# Sequence changes in a minibinder designed against ribonuclease H

The target is ribonuclease H from Tissierellia.

Target sequence: MDKIIIYTDGACSGNQNENNKGGYGAVLIYKEHKKEIYGGEKNTTNNRMELKGCIEALKLLKRNDIPVEVYTDSAYLCNCMNQKWYEKWRKNGWKNSKKKPVENRDLWIELIKLVESFDSIKFIKVKGHSGIELNELADSLANKGIEELE

Starting binder: QKVKKRKMKRVMLNSGGNTTWTFRFEKDEDDDDDEIVEEFLKVIKEFFKPDPEEIEEVRKKLKEKLKQ

Co-folded model of the target and the binder:
């Protein structure tokens, strides 16, 4: 059965002032077609860019009836999706154990809505910096997103 | 049915921004380039959400690459 394969990555130039820069990259593959996208955002975090990369990639898909596999080196993204942390968050109004809004709640809400629109989607953890060519490409795209910011 | 030995081609298109398309396919000298282009665009239109400008840019650039 044909499937859509996505590799995503996020990156952030760690800086504690407002000139912090982040980027995301994604590689989407279906049959003989490969699409590469990237983008940048000021004043963000690595985790936000990991979520954003996945969101922007899924937003490009027209069909929801084809299996989707998302490969990422983000434990943050994979753990939430595979352990379904968001199910508790939805029931409790998107609050953490300290009754404050869950970190990155805005992006999680958007991502979960997208994910639930697909008939079949999997999140697969890959080891960062392990020589996986498509993951390295996604990382390079994320850095390109940073480089193209003002 | 294509029983001839076919050459693998790879076309990479940067669409004026933060997007790059790569296509891999087999082609021989007798293949109609316009049909190849339209088949690739059909997949893009059916499975992805391209901007109308992106479709025309890919069409133009893919035709140019196939002529080389």
């Amino acid at each position: 059965m044909d499937k859509i394969i996505i590799y995503t990555d996020g990156a952030c130039s760690g800086n504690q002032n407002e000139n912090n820069k982040g980027g995301y990259g994604a590689v989407l593959i279906y049959k003989e077609h490969k699409k590469e996208i990237y983008g940048g955002e000021k004043n963000t975090t690595n985790n936000r860019m990991e979520l954003k990369g996945c969101i922007e990639a899924l937003k490009l898909l027209k069909r929801n009836d084809i299996p989707v596999e998302v490969y990422t080196d983000s434990a943050y993204l994979c753990n939430c999706m595979n352990q379904k942390w968001y199910e508790k968050w939805r029931k409790n109004g998107w609050k953490n154990s300290k009754k404050k809004p869950v970190e990155n709640r805005d992006l999680w809400i958007e991502l979960i809505k997208l994910v639930e629109s697909f008939d079949s989607i999997k999140f697969i953890k890959v080891k960062g910096h392990s020589g996986i060519e498509l993951n390295e490409l996604a990382d390079s795209l994320a850095n390109k997103g940073i480089e193209e910011l003002e | 049915q294509k029983v001839k030995k076919r050459k693998m081609k790879r076309v990479m298109l940067n669409s004026g921004g933060n997007t790059t398309w790569t296509f891999r396919f087999e082609k021989d000298e007798d293949d109609d380039d316009d049909e190849i282009v339209e088949e690739f665009l059909k997949v893009i239109k059916e499975f992805f959400k391209p901007d109308p400008e992106e479709i025309e840019e890919v069409r133009k650039k893919l035709k140019e690459k196939l002529k080389q």

All structures and binding effects described here are computed predictions, and none has been measured.

(1) The first candidate makes the change E54D in the binder's second helix, where E54 forms a salt bridge with target K35. The change seems to hurt predicted binding badly. No reliable bound arrangement emerges. Aspartate keeps the charge but is one methylene shorter, so it may fail to reach the lysine. The starting binder remains the template.

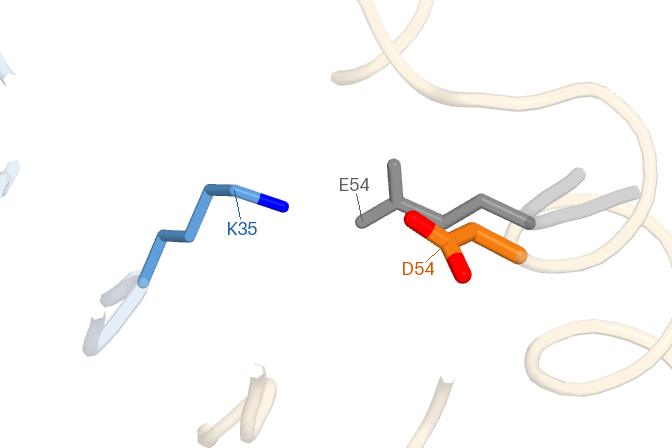
Binder change E54D beside target K35, with the old side chain in gray, the new one in orange and target residues in blue. These views use one predicted model apiece and draw its polar contacts as dashes; the text counts only contacts that most of the models share.

(2) This candidate combines N18D, F48H and E54Q. Binder N18, in the second strand, hydrogen-bonds to the backbone of target Y38; the loop residue F48 rests against target L28, Y30 and L61; and E54 pairs with target K35. Predicted binding is greatly weakened relative to the template. The complex cannot be modelled with confidence. Polarity at a hydrophobic contact and loss of the salt bridge are both plausible causes.

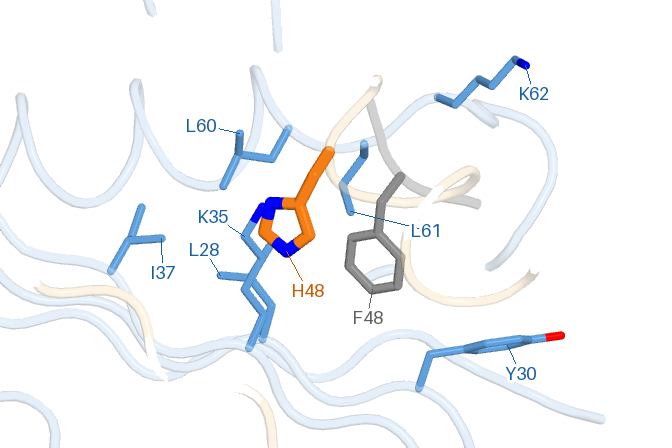
F48H near target L28, Y30 and L61, with the candidate laid onto the template's pose.

(3) F48L alone replaces the binder ring that contacts target L28, Y30 and L61. This variant is predicted to be a weaker binder than the template. L48 touches only target L60. Binder E46 gains contacts with target Y30 and K31, but N18 loses its backbone pairing with target Y38, and W21 leaves target H33 and K34. Leucine probably fills the hydrophobic patch less well, letting the binder shift.

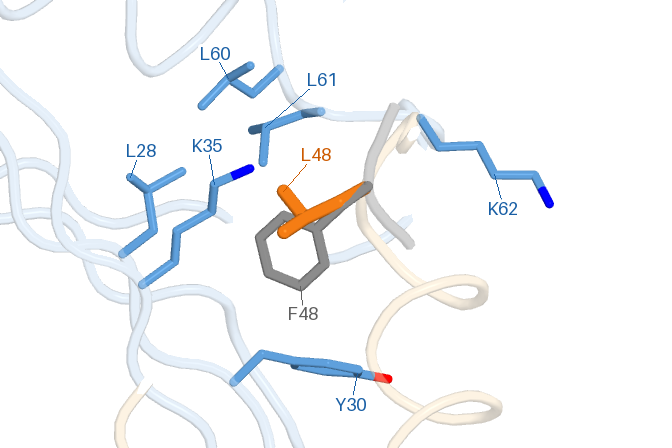
F48L among target L28, Y30, L60 and L61.

(4) F23A, F40Q and F47Y are made together. Binder F23, in the second strand, and F40, in the first helix, both lie against target H33, while F47 meets target Y30, R63 and I66. The changes seem to be very damaging to predicted binding. The binder finds no dependable placement. Removing the rings around target H33 is a likely cause, although the effect of F47Y cannot be separated.

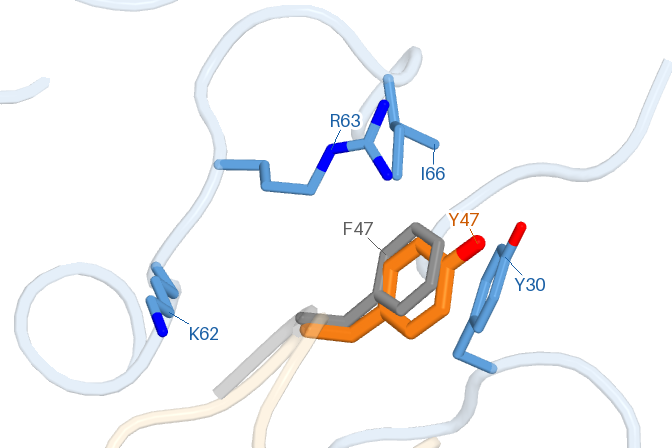
F47Y with target Y30, K62, R63 and I66.

(5) The next changes are T19N, I44V and K49R. Binder T19 touches target K35, I44 touches target H33, and the loop residue K49 runs along target L60, L61 and K62. Predicted binding is essentially unchanged, and the template is kept. N19 hydrogen-bonds to target K35, and R49 to the backbone of target K59 and L61. However, V44 only grazes target H33, and binder N18 loses its backbone pairing with target Y38. The gains and losses may cancel.

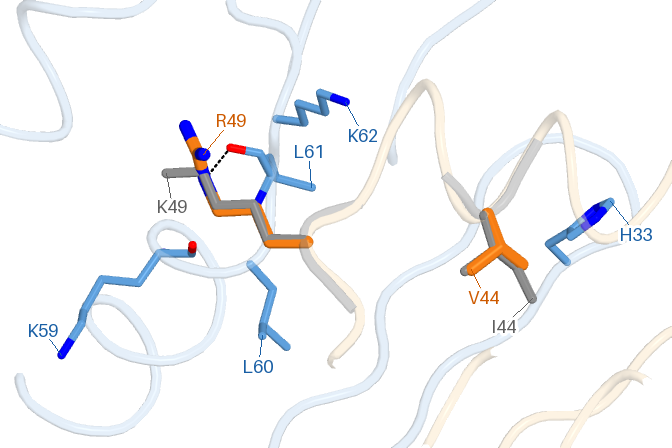
K49R and I44V with target H33 and K59 to K62.

(6) This candidate carries R10F, F23L and E46L. Binder R10, in the first strand, has no lasting target contact, F23 leans on target H33, and E46, in the first helix, forms a salt bridge with target R63. The variant is expected to bind more weakly than the template. F10 remains out of contact, L23 still meets target H33, and L46 merely brushes target K62 and R63. Losing the charge pair or the ring at position 23 could account for the decline.

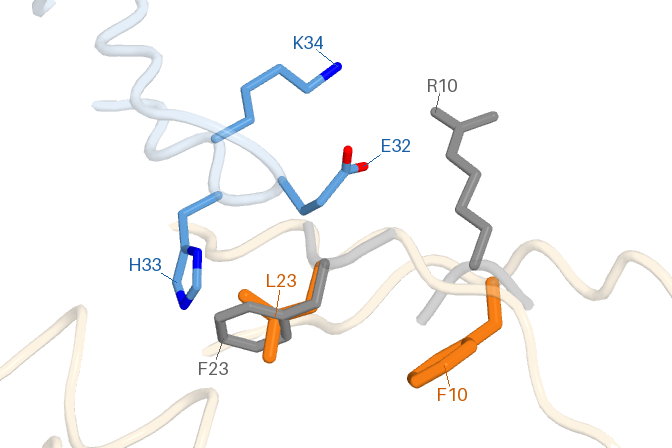
F23L and R10F with target E32, H33 and K34.

(7) F48W and K49A alter adjacent binder loop residues, which together cover target L28, Y30 and L60 to K62. The pair seems to hurt severely in the prediction. No trustworthy complex results. Tryptophan may be too bulky for the patch, and alanine offers little surface to the target loop, but neither is tested alone.

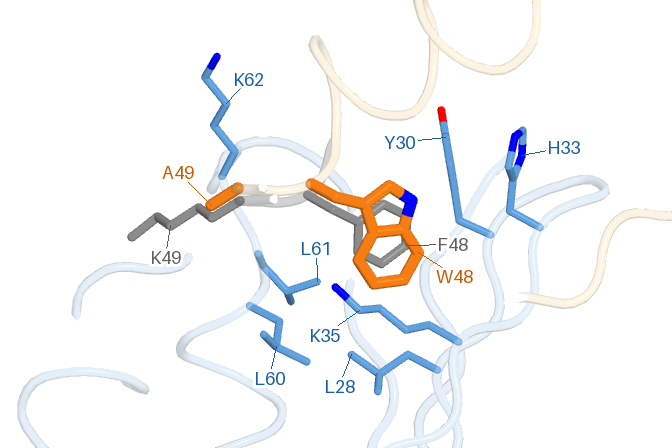
F48W and K49A near target L28, Y30, L60, L61 and K62.

(8) F23L and I44V are paired, each replacing a binder residue that touches target H33. Computed binding is weakened relative to the template. L23 reaches target E32 as well as H33, but V44 hardly meets the histidine, binder W21 loses contact with it, and F40 loses its backbone hydrogen bond to it. Since I44V was tolerated in candidate 5, suspicion falls on F23L, whose branched side chain may support the histidine less well than a flat ring.

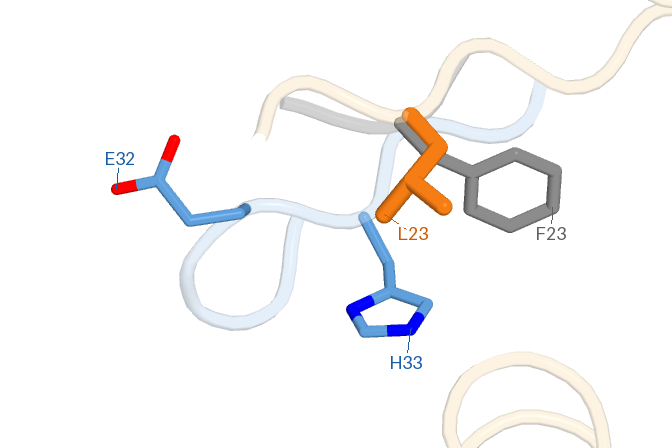
F23L beside target E32 and H33.

(9) F23Y adds a hydroxyl to the binder ring lying against target H33. The variant is predicted to be a stronger binder and becomes the template. Y23 contacts both target E32 and H33, while binder I44 loses touch with H33. Leucine also reached E32 in candidate 8, so that contact alone is an insufficient explanation. An aromatic ring with a polar tip probably suits this partly charged surface.

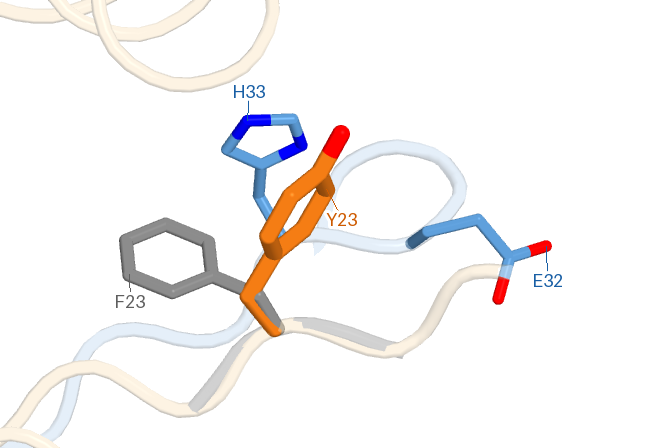
F23Y beside target E32 and H33.

(10) T22D, R24K and F40S are introduced into the new template. Binder T22 and R24 pair through their backbones with target K34 and E32, R24 also forms a salt bridge with E32, and F40 contacts target H33. The changes seem to cost a great deal of predicted binding. The binder's position becomes uncertain. Aspartate is a poor strand former and serine removes a ring from target H33, and either could be responsible.

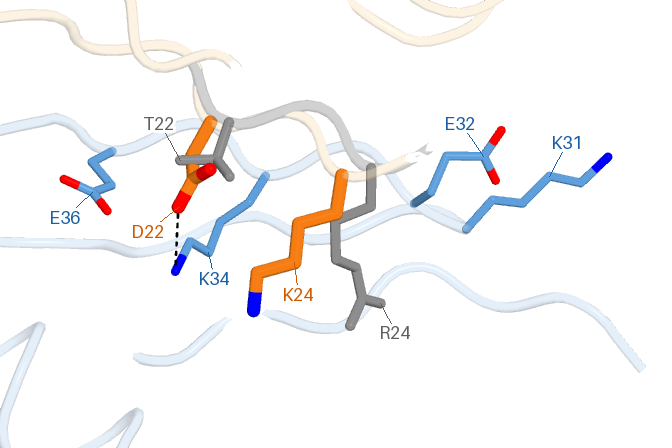
T22D and R24K with target K31, E32, K34 and E36.

(11) This candidate combines F40K, E46D and F48I. Binder F40 touches target H33, E46 pairs with target R63, and F48 sits against target L28, Y30 and L61. Modelled binding falls below that of the template. K40 forms a salt bridge with target E32 as binder R24 loses its own, and D46 keeps the bridge to target R63. I48 contacts target K35 and L60 instead of the original patch. The resemblance to F48L suggests that this displacement contributes.

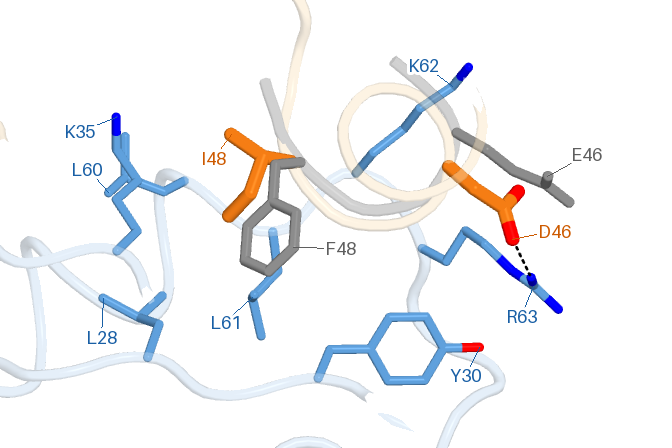
F48I and E46D with target L28, Y30, K35 and L60 to R63.

(12) N18W, T19W and T22H all fall in the binder's second strand, at residues that contact target Y38, K35 and K34, respectively. The variant is predicted to be a much weaker binder than the template. W18 now meets target K35, W19 meets target K34 and E36, and H22 only skims target E32. Binder T20 loses its backbone pairing with target E36. The larger side chains appear to push the strand out of register.

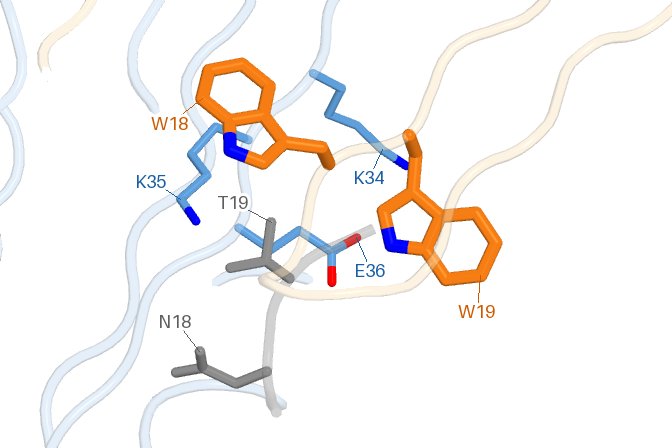
T19W and N18W near target K34, K35 and E36, with the template laid onto the candidate's pose.

(13) The changes here are T20R, F40Y and K49Y. Binder T20 pairs with the backbone of target E36, F40 contacts target H33, and K49 lies along target L60 to K62. Together they seem to impair predicted binding heavily. No convincing pose is obtained. Each adds bulk at the interface, so crowding is possible, but there are no dependable contacts to locate the cause.

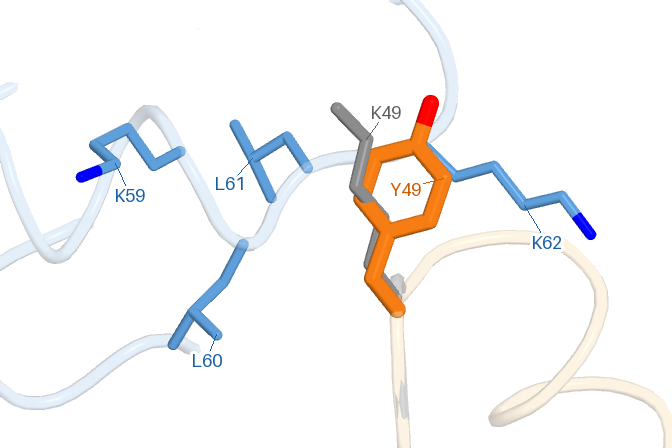
K49Y with target K59, L60, L61 and K62.

(14) N18A, E46Q and F48E replace the binder residues that contact target Y38, R63 and the L28, Y30 and L61 patch, respectively. Predicted binding is sharply weakened relative to the template. The modelled complex is unreliable. A carboxylate is probably costly against leucines, and the candidate also gives up the amide at position 18 and the charge at 46.

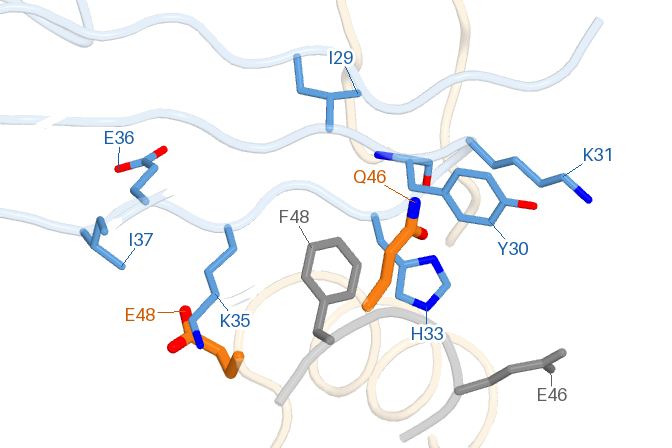
F48E and E46Q near target Y30, H33, K35 and I37, with the candidate laid onto the template's pose.

(15) F47I and K49N flank binder F48. F47 contacts target Y30, R63 and I66, and K49 contacts target L60 to K62, with a backbone hydrogen bond to L60. The variant is expected to bind more strongly and replaces the template. I47 keeps the contact with target Y30 and the backbone bond to target K62, N49 touches only K62, and F48 gains target K35. Binder F40 and K45 lose hydrogen bonds, so the contacts do not readily explain the gain. Removing a positive charge beside the lysine-rich target loop may help, though neither change is isolated.

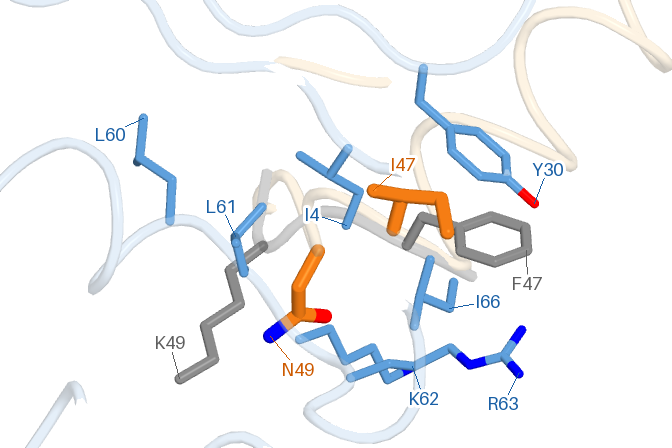
F47I and K49N with target Y30, L60 to R63 and I66.

(16) This candidate adds R24K, V43T and L62M. Binder R24 has backbone and salt-bridge contacts with target E32, V43 in the first helix touches target Y30 and H33, and L62 in the second helix makes no persistent contact. The changes seem to help predicted binding, and all are carried forward. K24 keeps only the backbone pairing, T43 retains valine's partners, and M62 stays clear of the target. Binder F40 regains its hydrogen bond to target H33, and I44 touches that residue again. Better seating of the first helix may underlie the gain, which evidently does not require the salt bridge.

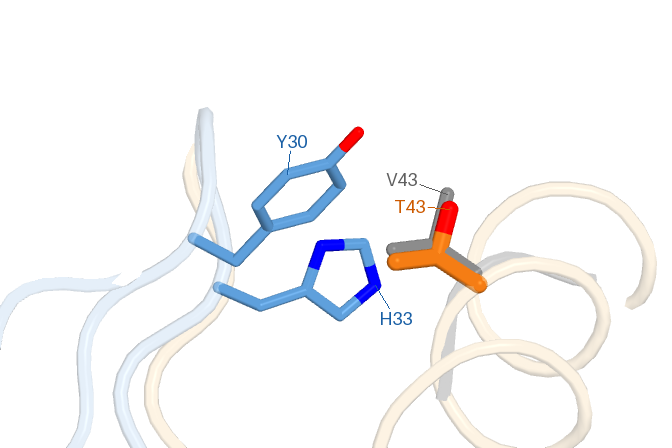
V43T beside target Y30 and H33.

(17) V3H and P50V lie in binder loops and K27A in the second strand, and none of the original residues contacts the target steadily. Computed binding is improved relative to the template, and the changes are kept. H3 and A27 remain out of contact, and V50 just grazes target K35. Binder N49 now hydrogen-bonds to the backbone of target K59 and L60, and K45 recovers its bond to target K62. Replacing proline may free the loop to settle against the target, although the other changes could contribute.

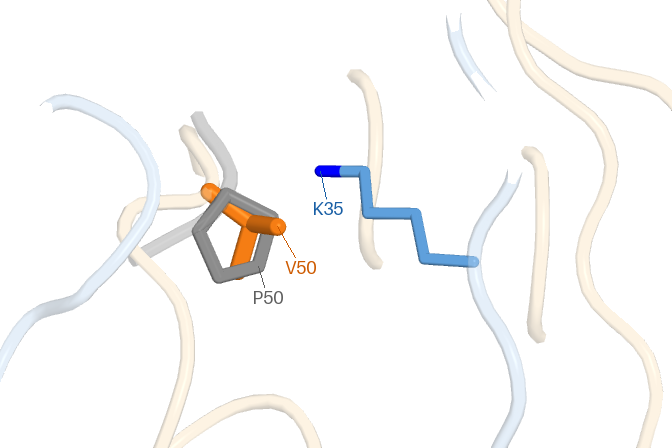
P50V near target K35.

Candidate 17 is the best design overall, with a confidently modelled interface and much stronger predicted binding than the starting binder. It carries V3H, F23Y, R24K, K27A, V43T, F47I, K49N, P50V and L62M.

Final binder: QKHKKRKMKRVMLNSGGNTTWTYKFEADEDDDDDEIVEEFLKTIKEIFNVDPEEIEEVRKKMKEKLKQ

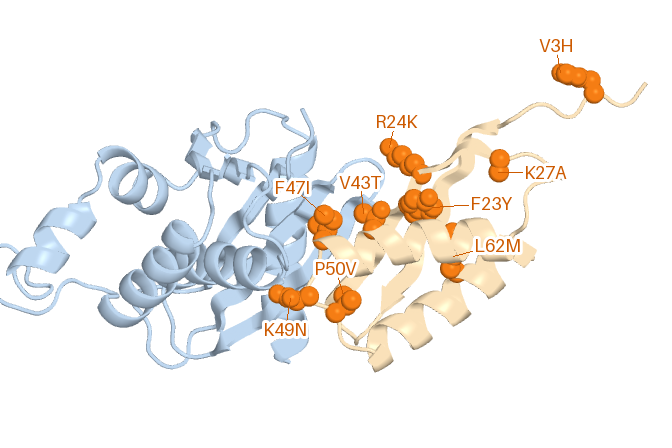
The final complex, with the target in pale blue, the binder in pale orange and side chains that differ from the start as orange spheres.

The predictions favor a binder whose residues 18 to 24 form a strand paired, backbone to backbone, with target Y38, E36, K34 and E32. Compact polar side chains at 18, 19, 20 and 22 suit this pairing, whereas a combination of bulky replacements disrupts it. Target H33 is best surrounded by tyrosine at binder position 23 and phenylalanine at 40, supported by T43 and I44. The Y23 preference is shown by a single change, while that for F40 is inferred from combinations.

The hydrophobic patch around target L28 and L61 favors phenylalanine at binder position 48, where every candidate with a smaller, larger or polar substitute loses predicted binding. Next to it, isoleucine at 47 suffices to cover target Y30, and asparagine at 49, followed by valine, can hydrogen-bond to the target backbone from K59 to L61. Glutamate at 46 complements target R63. Glutamate is also preferred to aspartate at 54, although its salt bridge to target K35 is not among the final contacts. The predictions argue against removing the rings at 23, 40 and 48, crowding the paired strand, or trading these contacts for additional charge pairs.